# Edits to a nanobody against an acyl carrier protein

The target is the acyl carrier protein of an Alphaproteobacteria bacterium.

Target sequence: MAGRTSAEHVSNDEESCLPPARVTEADIRDWCIAYLQKTVDNPSIAIGPEANFAELGLDSATSAYFIVELEEWLDAELRPELVFEYPTISALAHFIAHAEGGIPDAGSG

Starting nanobody, numbered sequentially along the chain: DVQLVESGGGLVQPGGSLRLSCAASESIAGIRYMAWYRQGPGEQRELVAVIFQDGLEAYADSVKGRFTISRDNAKNMVYLLMSNLRPEDTAVYYCNRRRSGPWGQGTQVTVSS

Predicted structure:
Amino acid sequence: MAGRTSAEHVSNDEESCLPPARVTEADIRDWCIAYLQKTVDNPSIAIGPEANFAELGLDSATSAYFIVELEEWLDAELRPELVFEYPTISALAHFIAHAEGGIPDAGSG
Amino acid sequence: DVQLVESGGGLVQPGGSLRLSCAASESIAGIRYMAWYRQGPGEQRELVAVIFQDGLEAYADSVKGRFTISRDNAKNMVYLLMSNLRPEDTAVYYCNRRRSGPWGQGTQVTVSS
Repeated sequence: MAGRTSAEHVSNDEESCLPPARVTEADIRDWCIAYLQKTVDNPSIAIGPEANFAELGLDSATSAYFIVELEEWLDAELRPELVFEYPTISALAHFIAHAEGGIPDAGSG
Repeated sequence: DVQLVESGGGLVQPGGSLRLSCAASESIAGIRYMAWYRQGPGEQRELVAVIFQDGLEAYADSVKGRFTISRDNAKNMVYLLMSNLRPEDTAVYYCNRRRSGPWGQGTQVTVSS
């Protein structure tokens, strides 16, 4: 729910989108599940956090598209190859949650 | 900063085709991805297609098989070839390198019988 059209707010520019207090690993996981569930038209396919992206039918193109949508939701920069490096929803959410906190072990990232 | 100018929109009948162009003021070769977005009447802006630095293309489900994004790094151009257009494709189309902006004026595409 990002589109505000008539709210009274900061005067100059509506680009000042403040994120919620914080985005947790669970929030990222839940967003990914919801997004991917909508991508698969068949509602009988239940998507859990340990499902592999390739098993969900994501190829290089659809994985890259997913990463762009996710980074735009997070207002962050994510490399599209993360889906291959962290090939389950839970692995990806875990990595992202630690990257946003200034991952202690990531190089200058 | 990179300035982006969209063009190529117009009025077209359902089933028709259009090619949108996006001219960049600077090199786009080093930009992680370039993308087309669209915003229909009363709707939020949505991602439509993305092309990555390595040439990988990706699309919204609603346009797969009908739209093709491409880029020409030598000319600093990004394109969106739209075919088999439908009334629901009616929107202002924008190119950008990320959703947070800044945004150009866009180019209007209207699909009407």

All structures and binding effects here are model predictions, and experiments might show otherwise.

1. The starting nanobody is the first working design. It receives leucine in place of Tyr33, which touches target Val68 and hydrogen-bonds to Glu71 and Glu72, and asparagine in place of Arg98, which forms a salt bridge with target Asp75. The mutant ranks about the same and is not kept. It docks differently, with Leu33 against target Tyr65 and Val68 and Asn98 grazing Tyr65, so hydrophobic contact may offset the lost polar bonds.

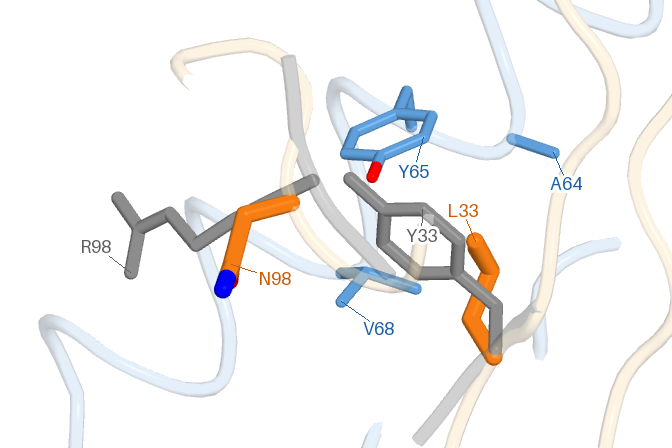
Leucine in place of Tyr33 and asparagine in place of Arg98, with old side chains in gray overlaid on the new pose, new ones in orange, and target Ala64, Tyr65 and Val68 in blue. Throughout, dashed lines are the polar contacts of just the one model drawn; the text goes by what most predictions agree on, which may be fewer bonds.

2. This mutant has tyrosine in place of Val50, which rests on target Tyr65, and methionine in place of Arg99, which lies against target Glu72. It ranks far worse. The model cannot place it reliably; the ring may crowd the interface, or a positive charge may be missed beside the glutamate.

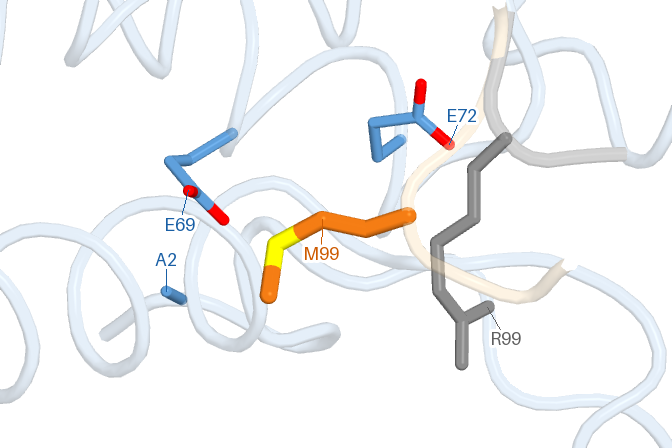
Methionine in place of Arg99, with target Glu69 and Glu72.

3. Lysine goes in place of Tyr33, the partner of target Val68, Glu71 and Glu72, and tyrosine in place of Ser100, which only grazes target Asp75. The mutant is predicted to bind much more tightly and becomes the working design. In a shifted pose, Lys33 in CDR1 forms salt bridges with both helical glutamates. Tyr100 in CDR3 lies against target Cys17, Leu18, Pro19, Trp73 and Asp75 and hydrogen-bonds to the Trp73 backbone. Charge pairing and added contact may both contribute.

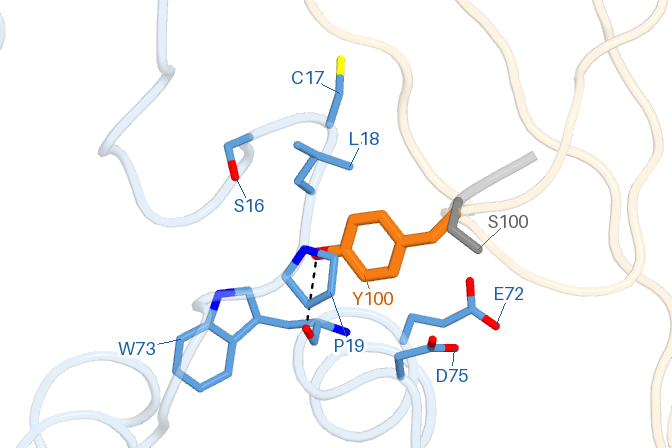
Tyrosine in place of Ser100, with target Cys17, Leu18, Pro19, Trp73 and Asp75.

4. The edits are glutamine in place of Ala58, which sits against target Ala64 and Tyr65, and serine in place of Arg97, which scarcely reaches target Glu72. By the model, this mutant is much less likely to bind. No reliable pose emerges. Glutamine may be too large for the space against the helix, though Arg97 could also matter.

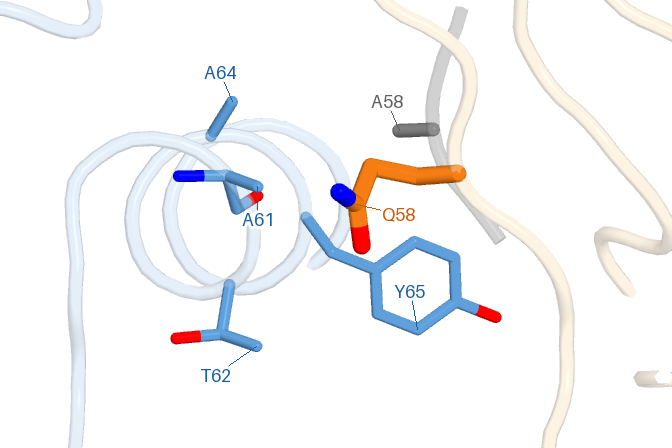
Glutamine in place of Ala58, with target Ala64 and Tyr65.

5. Glycine in place of Lys33, which pairs with target Glu71 and Glu72, accompanies phenylalanine in place of Tyr59, which brushes target Tyr65. The pair is predicted to be very harmful, and the docking is uncertain. Losing both salt bridges seems a likelier cause than losing a peripheral hydroxyl.

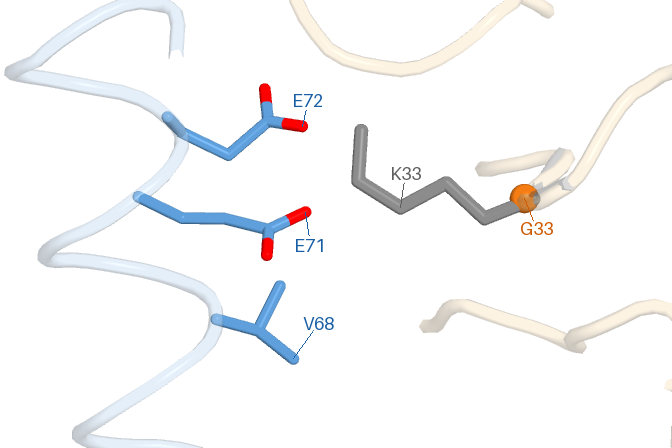
Glycine in place of Lys33, overlaid on the earlier pose, with target Val68, Glu71 and Glu72.

6. Lysine stands in place of both Arg32 and Arg98. Arg32 forms salt bridges with target Glu71 and Glu77 and hydrogen-bonds to the Leu78 backbone, while Arg98 pairs with target Asp75. The mutant ranks far worse. Neither lysine keeps those bonds, and the shifted pose costs binder Tyr100 several contacts. Charge alone appears insufficient, perhaps because lysine cannot span as many partners as arginine's broad guanidinium group.

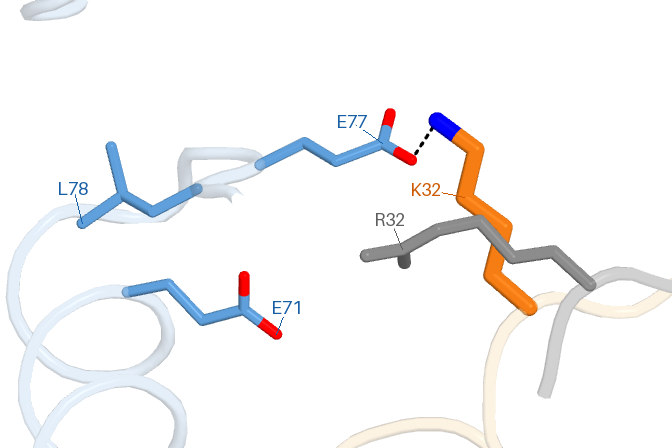
Lysine in place of Arg32, with target Glu71, Glu77 and Leu78.

7. This mutant carries arginine in place of Lys33, the partner of target Glu71 and Glu72, and lysine in place of Arg98, the partner of target Asp75. Weaker binding is predicted. Arg33 keeps both salt bridges, but Lys98 misses Asp75 and binder Tyr100 leaves target Cys17, Leu18 and Pro19. Either edit could be responsible.

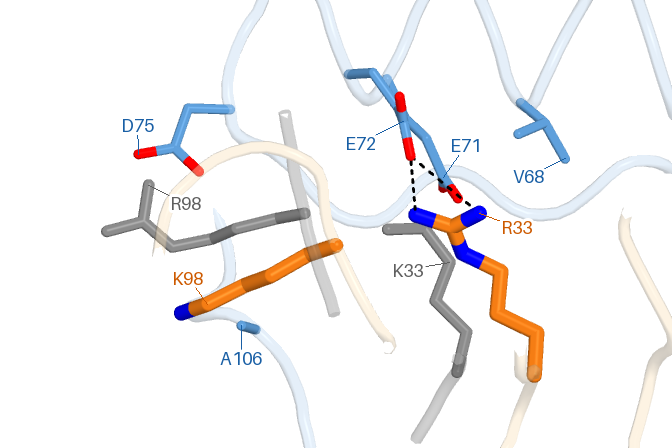
Arginine in place of Lys33 and lysine in place of Arg98, with target Glu71, Glu72 and Asp75.

8. Tyrosine goes in place of Arg98, which pairs with target Asp75, and phenylalanine in place of Tyr100, which touches target Cys17 to Pro19 and bonds to the Trp73 backbone. The result ranks far worse. Both new rings merely skim target Glu72, and binder Arg99 loses its backbone hydrogen bond to that residue as the pose shifts. Together these rings may seat CDR3 poorly.

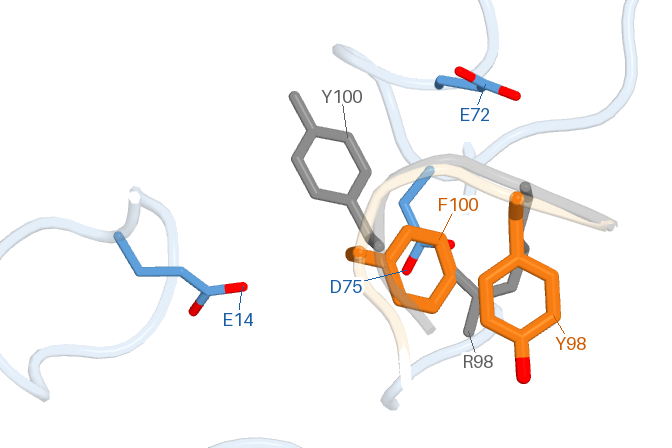
Tyrosine in place of Arg98 and phenylalanine in place of Tyr100, with target Glu72 and Asp75.

9. The edits are lysine in place of Arg97, at the fringe of target Glu72, and tryptophan in place of Tyr100, which covers target Cys17 to Pro19, Trp73 and Asp75. They are predicted to be harmless but are not kept. Lys97 stays peripheral. Trp100 touches target Glu72 and Asp75 and hydrogen-bonds to the Glu72 backbone, plausibly making up for the tyrosine's contacts.

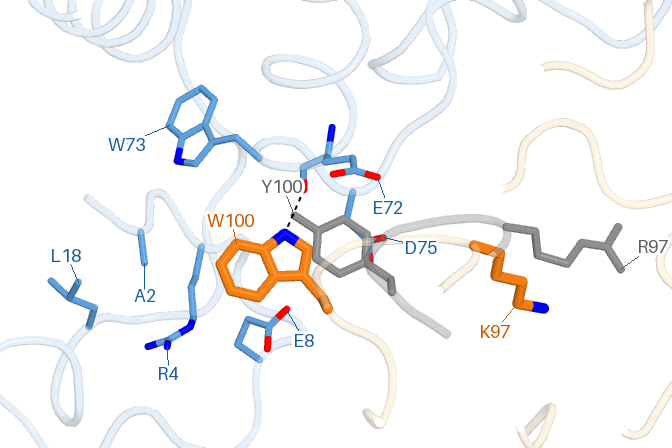
Lysine in place of Arg97 and tryptophan in place of Tyr100, with target Glu72, Trp73 and Asp75.

10. Lysine in place of Arg32, which links target Glu71, Glu77 and Leu78, comes with serine in place of Tyr100, which covers the patch around target Trp73. Predicted binding is much weaker. In a shifted pose, Lys32 holds only Glu77 and Ser100 finds no lasting partner, so both losses probably count.

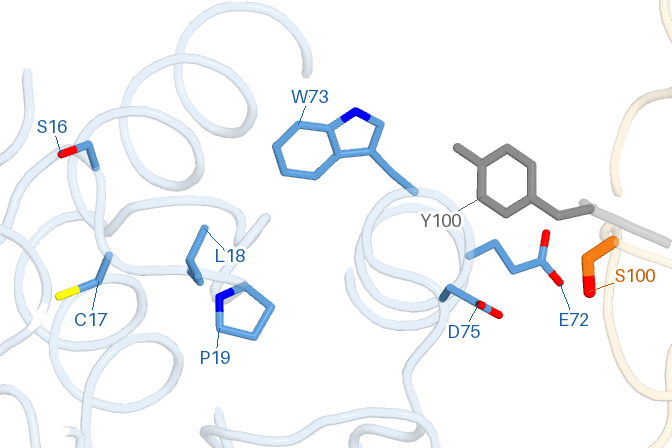
Serine in place of Tyr100, with target Cys17, Leu18, Pro19, Trp73 and Asp75.

11. This mutant has methionine in place of Arg98 and tryptophan in place of Tyr100; both old residues contact target Asp75, and the tyrosine also bonds to target Trp73. It ranks about level with the working design, which stays. Met98 makes little contact, Trp100 bonds to the target Glu72 backbone, and a shift brings binder Phe52 and Leu56 onto target Pro80. The Asp75 salt bridge appears dispensable in this setting.

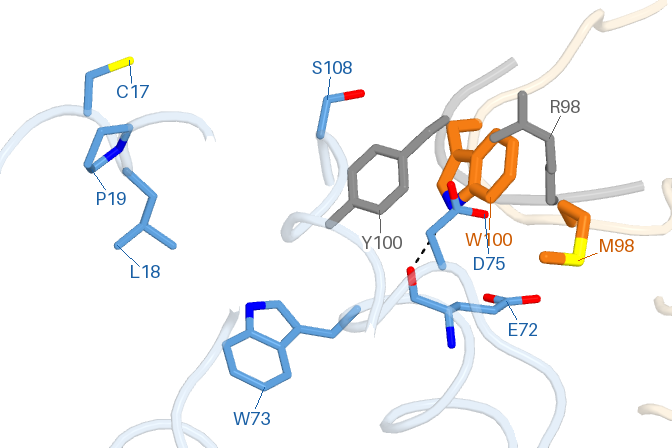
Methionine in place of Arg98 and tryptophan in place of Tyr100, with target Glu72, Trp73 and Asp75.

12. Phenylalanine stands in place of both Tyr59, which brushes target Tyr65, and Tyr100, which bonds to the target Trp73 backbone. By the model, binding is about as likely as before, and the edits are dropped. Phe59 stays marginal, Phe100 retains only target Asp75, and binder Leu56 gains target Pro80. Neither hydroxyl seems essential, which points toward Tyr98 as the difficulty in mutant 8.

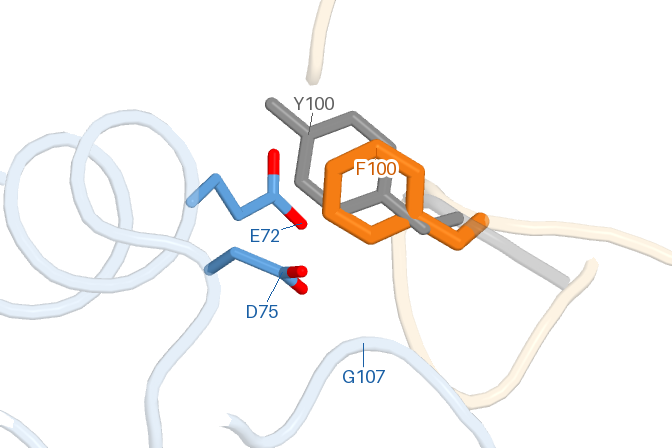
Phenylalanine in place of Tyr100, with target Glu72 and Asp75.

13. Isoleucine goes in place of Arg32, the partner of target Glu71, Glu77 and Leu78, and alanine in place of Val50, which now rests on target Val68. The combination is predicted to be very harmful. Both shorter side chains scarcely reach the target, and a shift puts binder Asp54 near target Glu81. Lost bonds, looser packing and repulsion between these acids may all contribute.

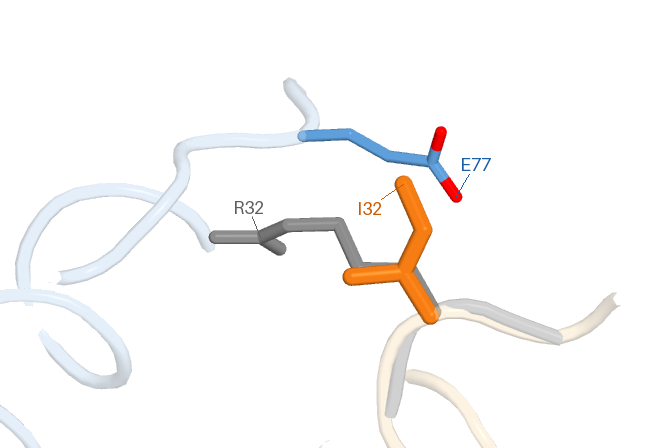
Isoleucine in place of Arg32, with target Glu77.

14. The edits are lysine in place of Arg32, which bonds to target Glu71, Glu77 and Leu78, and methionine in place of Tyr59, at the edge of target Tyr65. The mutant ranks worse. Lys32 has no stable partner, and binder Tyr100 loses target Pro19 and Trp73. Since Met59 remains peripheral, the missing arginine is the likelier cause.

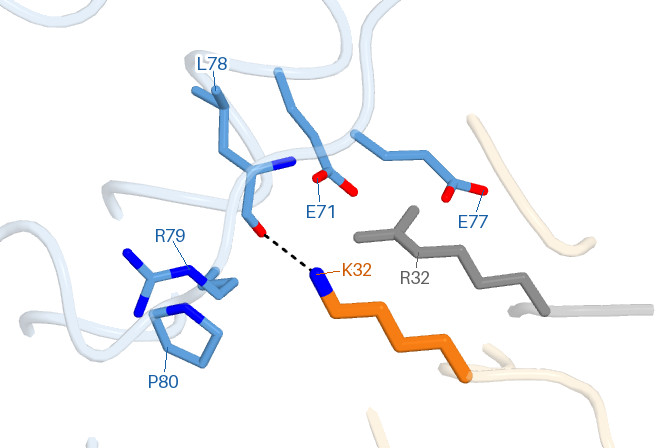
Lysine in place of Arg32, with target Glu71, Glu77, Leu78 and Pro80.

15. The same two residues, with the same contacts, are edited again: asparagine in place of Arg32 and phenylalanine in place of Tyr59. The model makes binding far less likely. Asn32 only grazes target Pro80, and the shifted binder loses its salt bridges from Lys33 to target Glu72 and from Arg98 to target Asp75. Phe59 is tolerated in mutant 12, so the short, neutral residue at 32 is probably responsible.

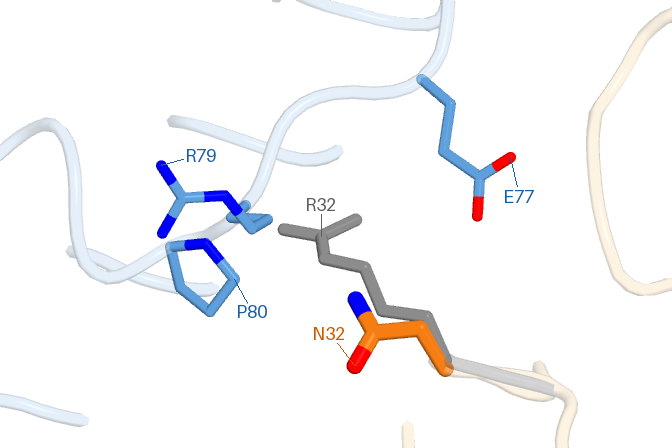
Asparagine in place of Arg32, with target Glu77, Arg79 and Pro80.

16. Isoleucine in place of Phe52, which lies on target Val68, accompanies phenylalanine in place of Tyr100, which covers the patch around target Trp73. This mutant is predicted to bind more weakly. Ile52 meets target Pro80 instead, Phe100 keeps only target Asp75, and binder Arg32 loses its bond to target Leu78 as the pose shifts. Because mutant 12 tolerates Phe100, the ring at 52 probably helps seat the binder.

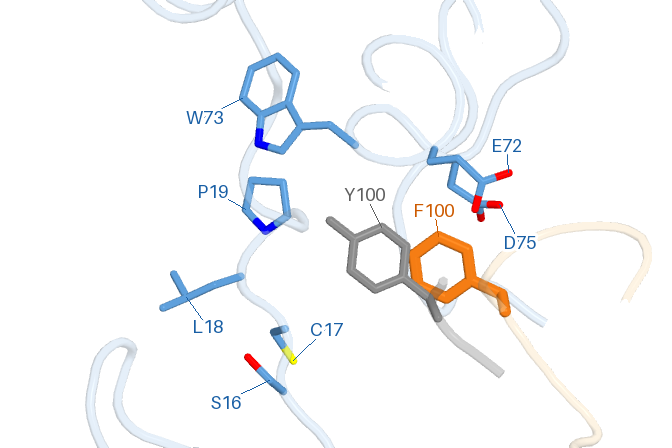
Phenylalanine in place of Tyr100, with target Cys17, Leu18, Pro19, Trp73 and Asp75.

17. This mutant has isoleucine in place of Leu56 and asparagine in place of Tyr59, which lightly touch target Pro80 and Tyr65, respectively. The edits are predicted to be harmless and are not carried forward. Ile56 makes no lasting contact and Asn59 stays marginal, although binder Tyr100 gains target Ser16. Both edited sites seem to contribute little in this pose.

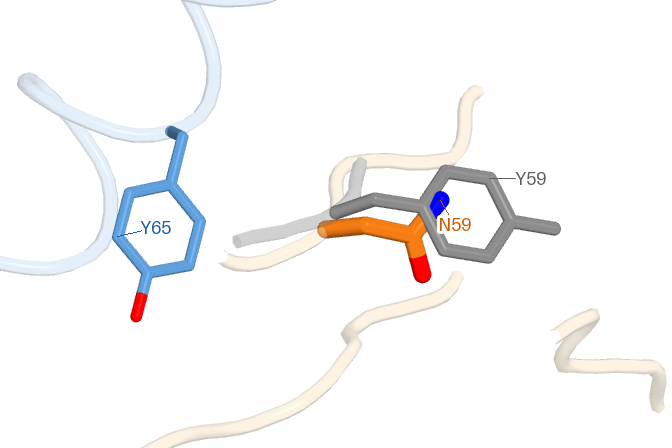
Asparagine in place of Tyr59, with target Tyr65.

18. Serine goes in place of Arg98, which pairs with target Asp75, and asparagine in place of Tyr100, which covers target Cys17 to Pro19, Trp73 and Asp75. The mutant ranks better and becomes the working design. Ser98 makes little contact, but Asn100 hydrogen-bonds to target Asp75 and the Glu72 backbone. The pose shifts, settling binder Lys33, Phe52 and Leu56 against target Val68, Pro80 and Ala64, respectively. The compact amide's bonds and this added packing may outweigh the losses, though neither edit is tested alone.

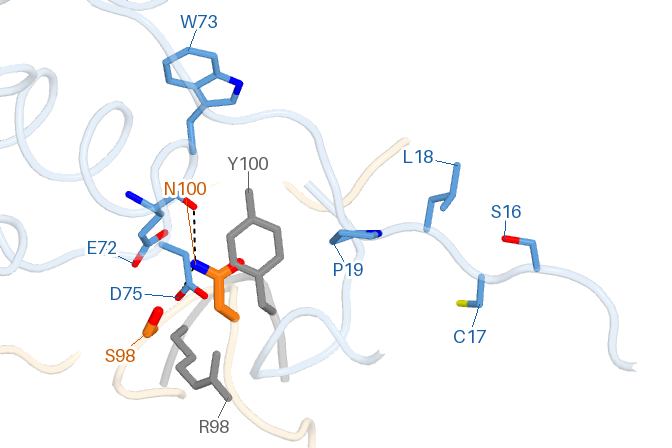
Serine in place of Arg98 and asparagine in place of Tyr100, with target Glu72, Trp73 and Asp75.

19. The edits are methionine in place of Phe52, which now spans target Val68 and Pro80, and serine in place of Asn100, which bonds to target Glu72 and Asp75. They are predicted to be harmful. Met52 finds no steady partner, and Ser100 bonds only to Asp75. Flexible methionine may substitute poorly for a flat ring, and serine may be too short to join both partners.

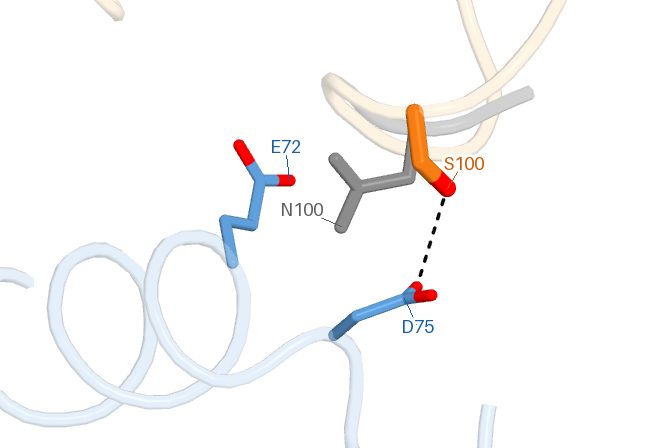
Serine in place of Asn100, with target Glu72 and Asp75.

Mutant 18 is the best design overall, with lysine in place of Tyr33, serine in place of Arg98 and asparagine in place of Ser100. It ranks far better than the starting nanobody, and its interface is predicted with confidence.

Final sequence: DVQLVESGGGLVQPGGSLRLSCAASESIAGIRKMAWYRQGPGEQRELVAVIFQDGLEAYADSVKGRFTISRDNAKNMVYLLMSNLRPEDTAVYYCNRSRNGPWGQGTQVTVSS

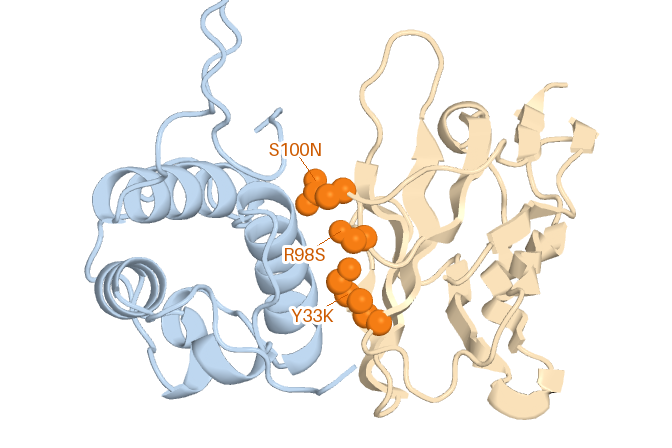
The final complex, with the target in pale blue, the binder in pale orange and the side chains that differ from the start as orange spheres.

The predictions favor a binder that meets this target's acidic surface with well-placed positive charges: arginine at 32 for target Glu71, Glu77 and the Leu78 backbone, and lysine at 33 for Glu71 and Glu72. Binder Arg99 adds salt bridges to target Glu69 and Glu72, and the unedited Tyr37 hydrogen-bonds to Glu72. At binder position 100, asparagine does best, paired with serine at 98, while aromatic residues are workable. The salt bridge from 98 is not required.

For the hydrophobic patch of target Ala64, Tyr65, Val68 and Pro80, the predictions favor keeping the binder's ring at 52 and compact Val50 and Ala58, alongside Leu47 and Leu56. Position 59 appears tolerant. They disfavor replacing Arg32, even with lysine, and also mutants with glycine at 33, added bulk at 50 or 58, no ring at 52, lysine or tyrosine at 98, or serine at 100. Because every mutant carries two edits, these preferences for single positions remain inferences.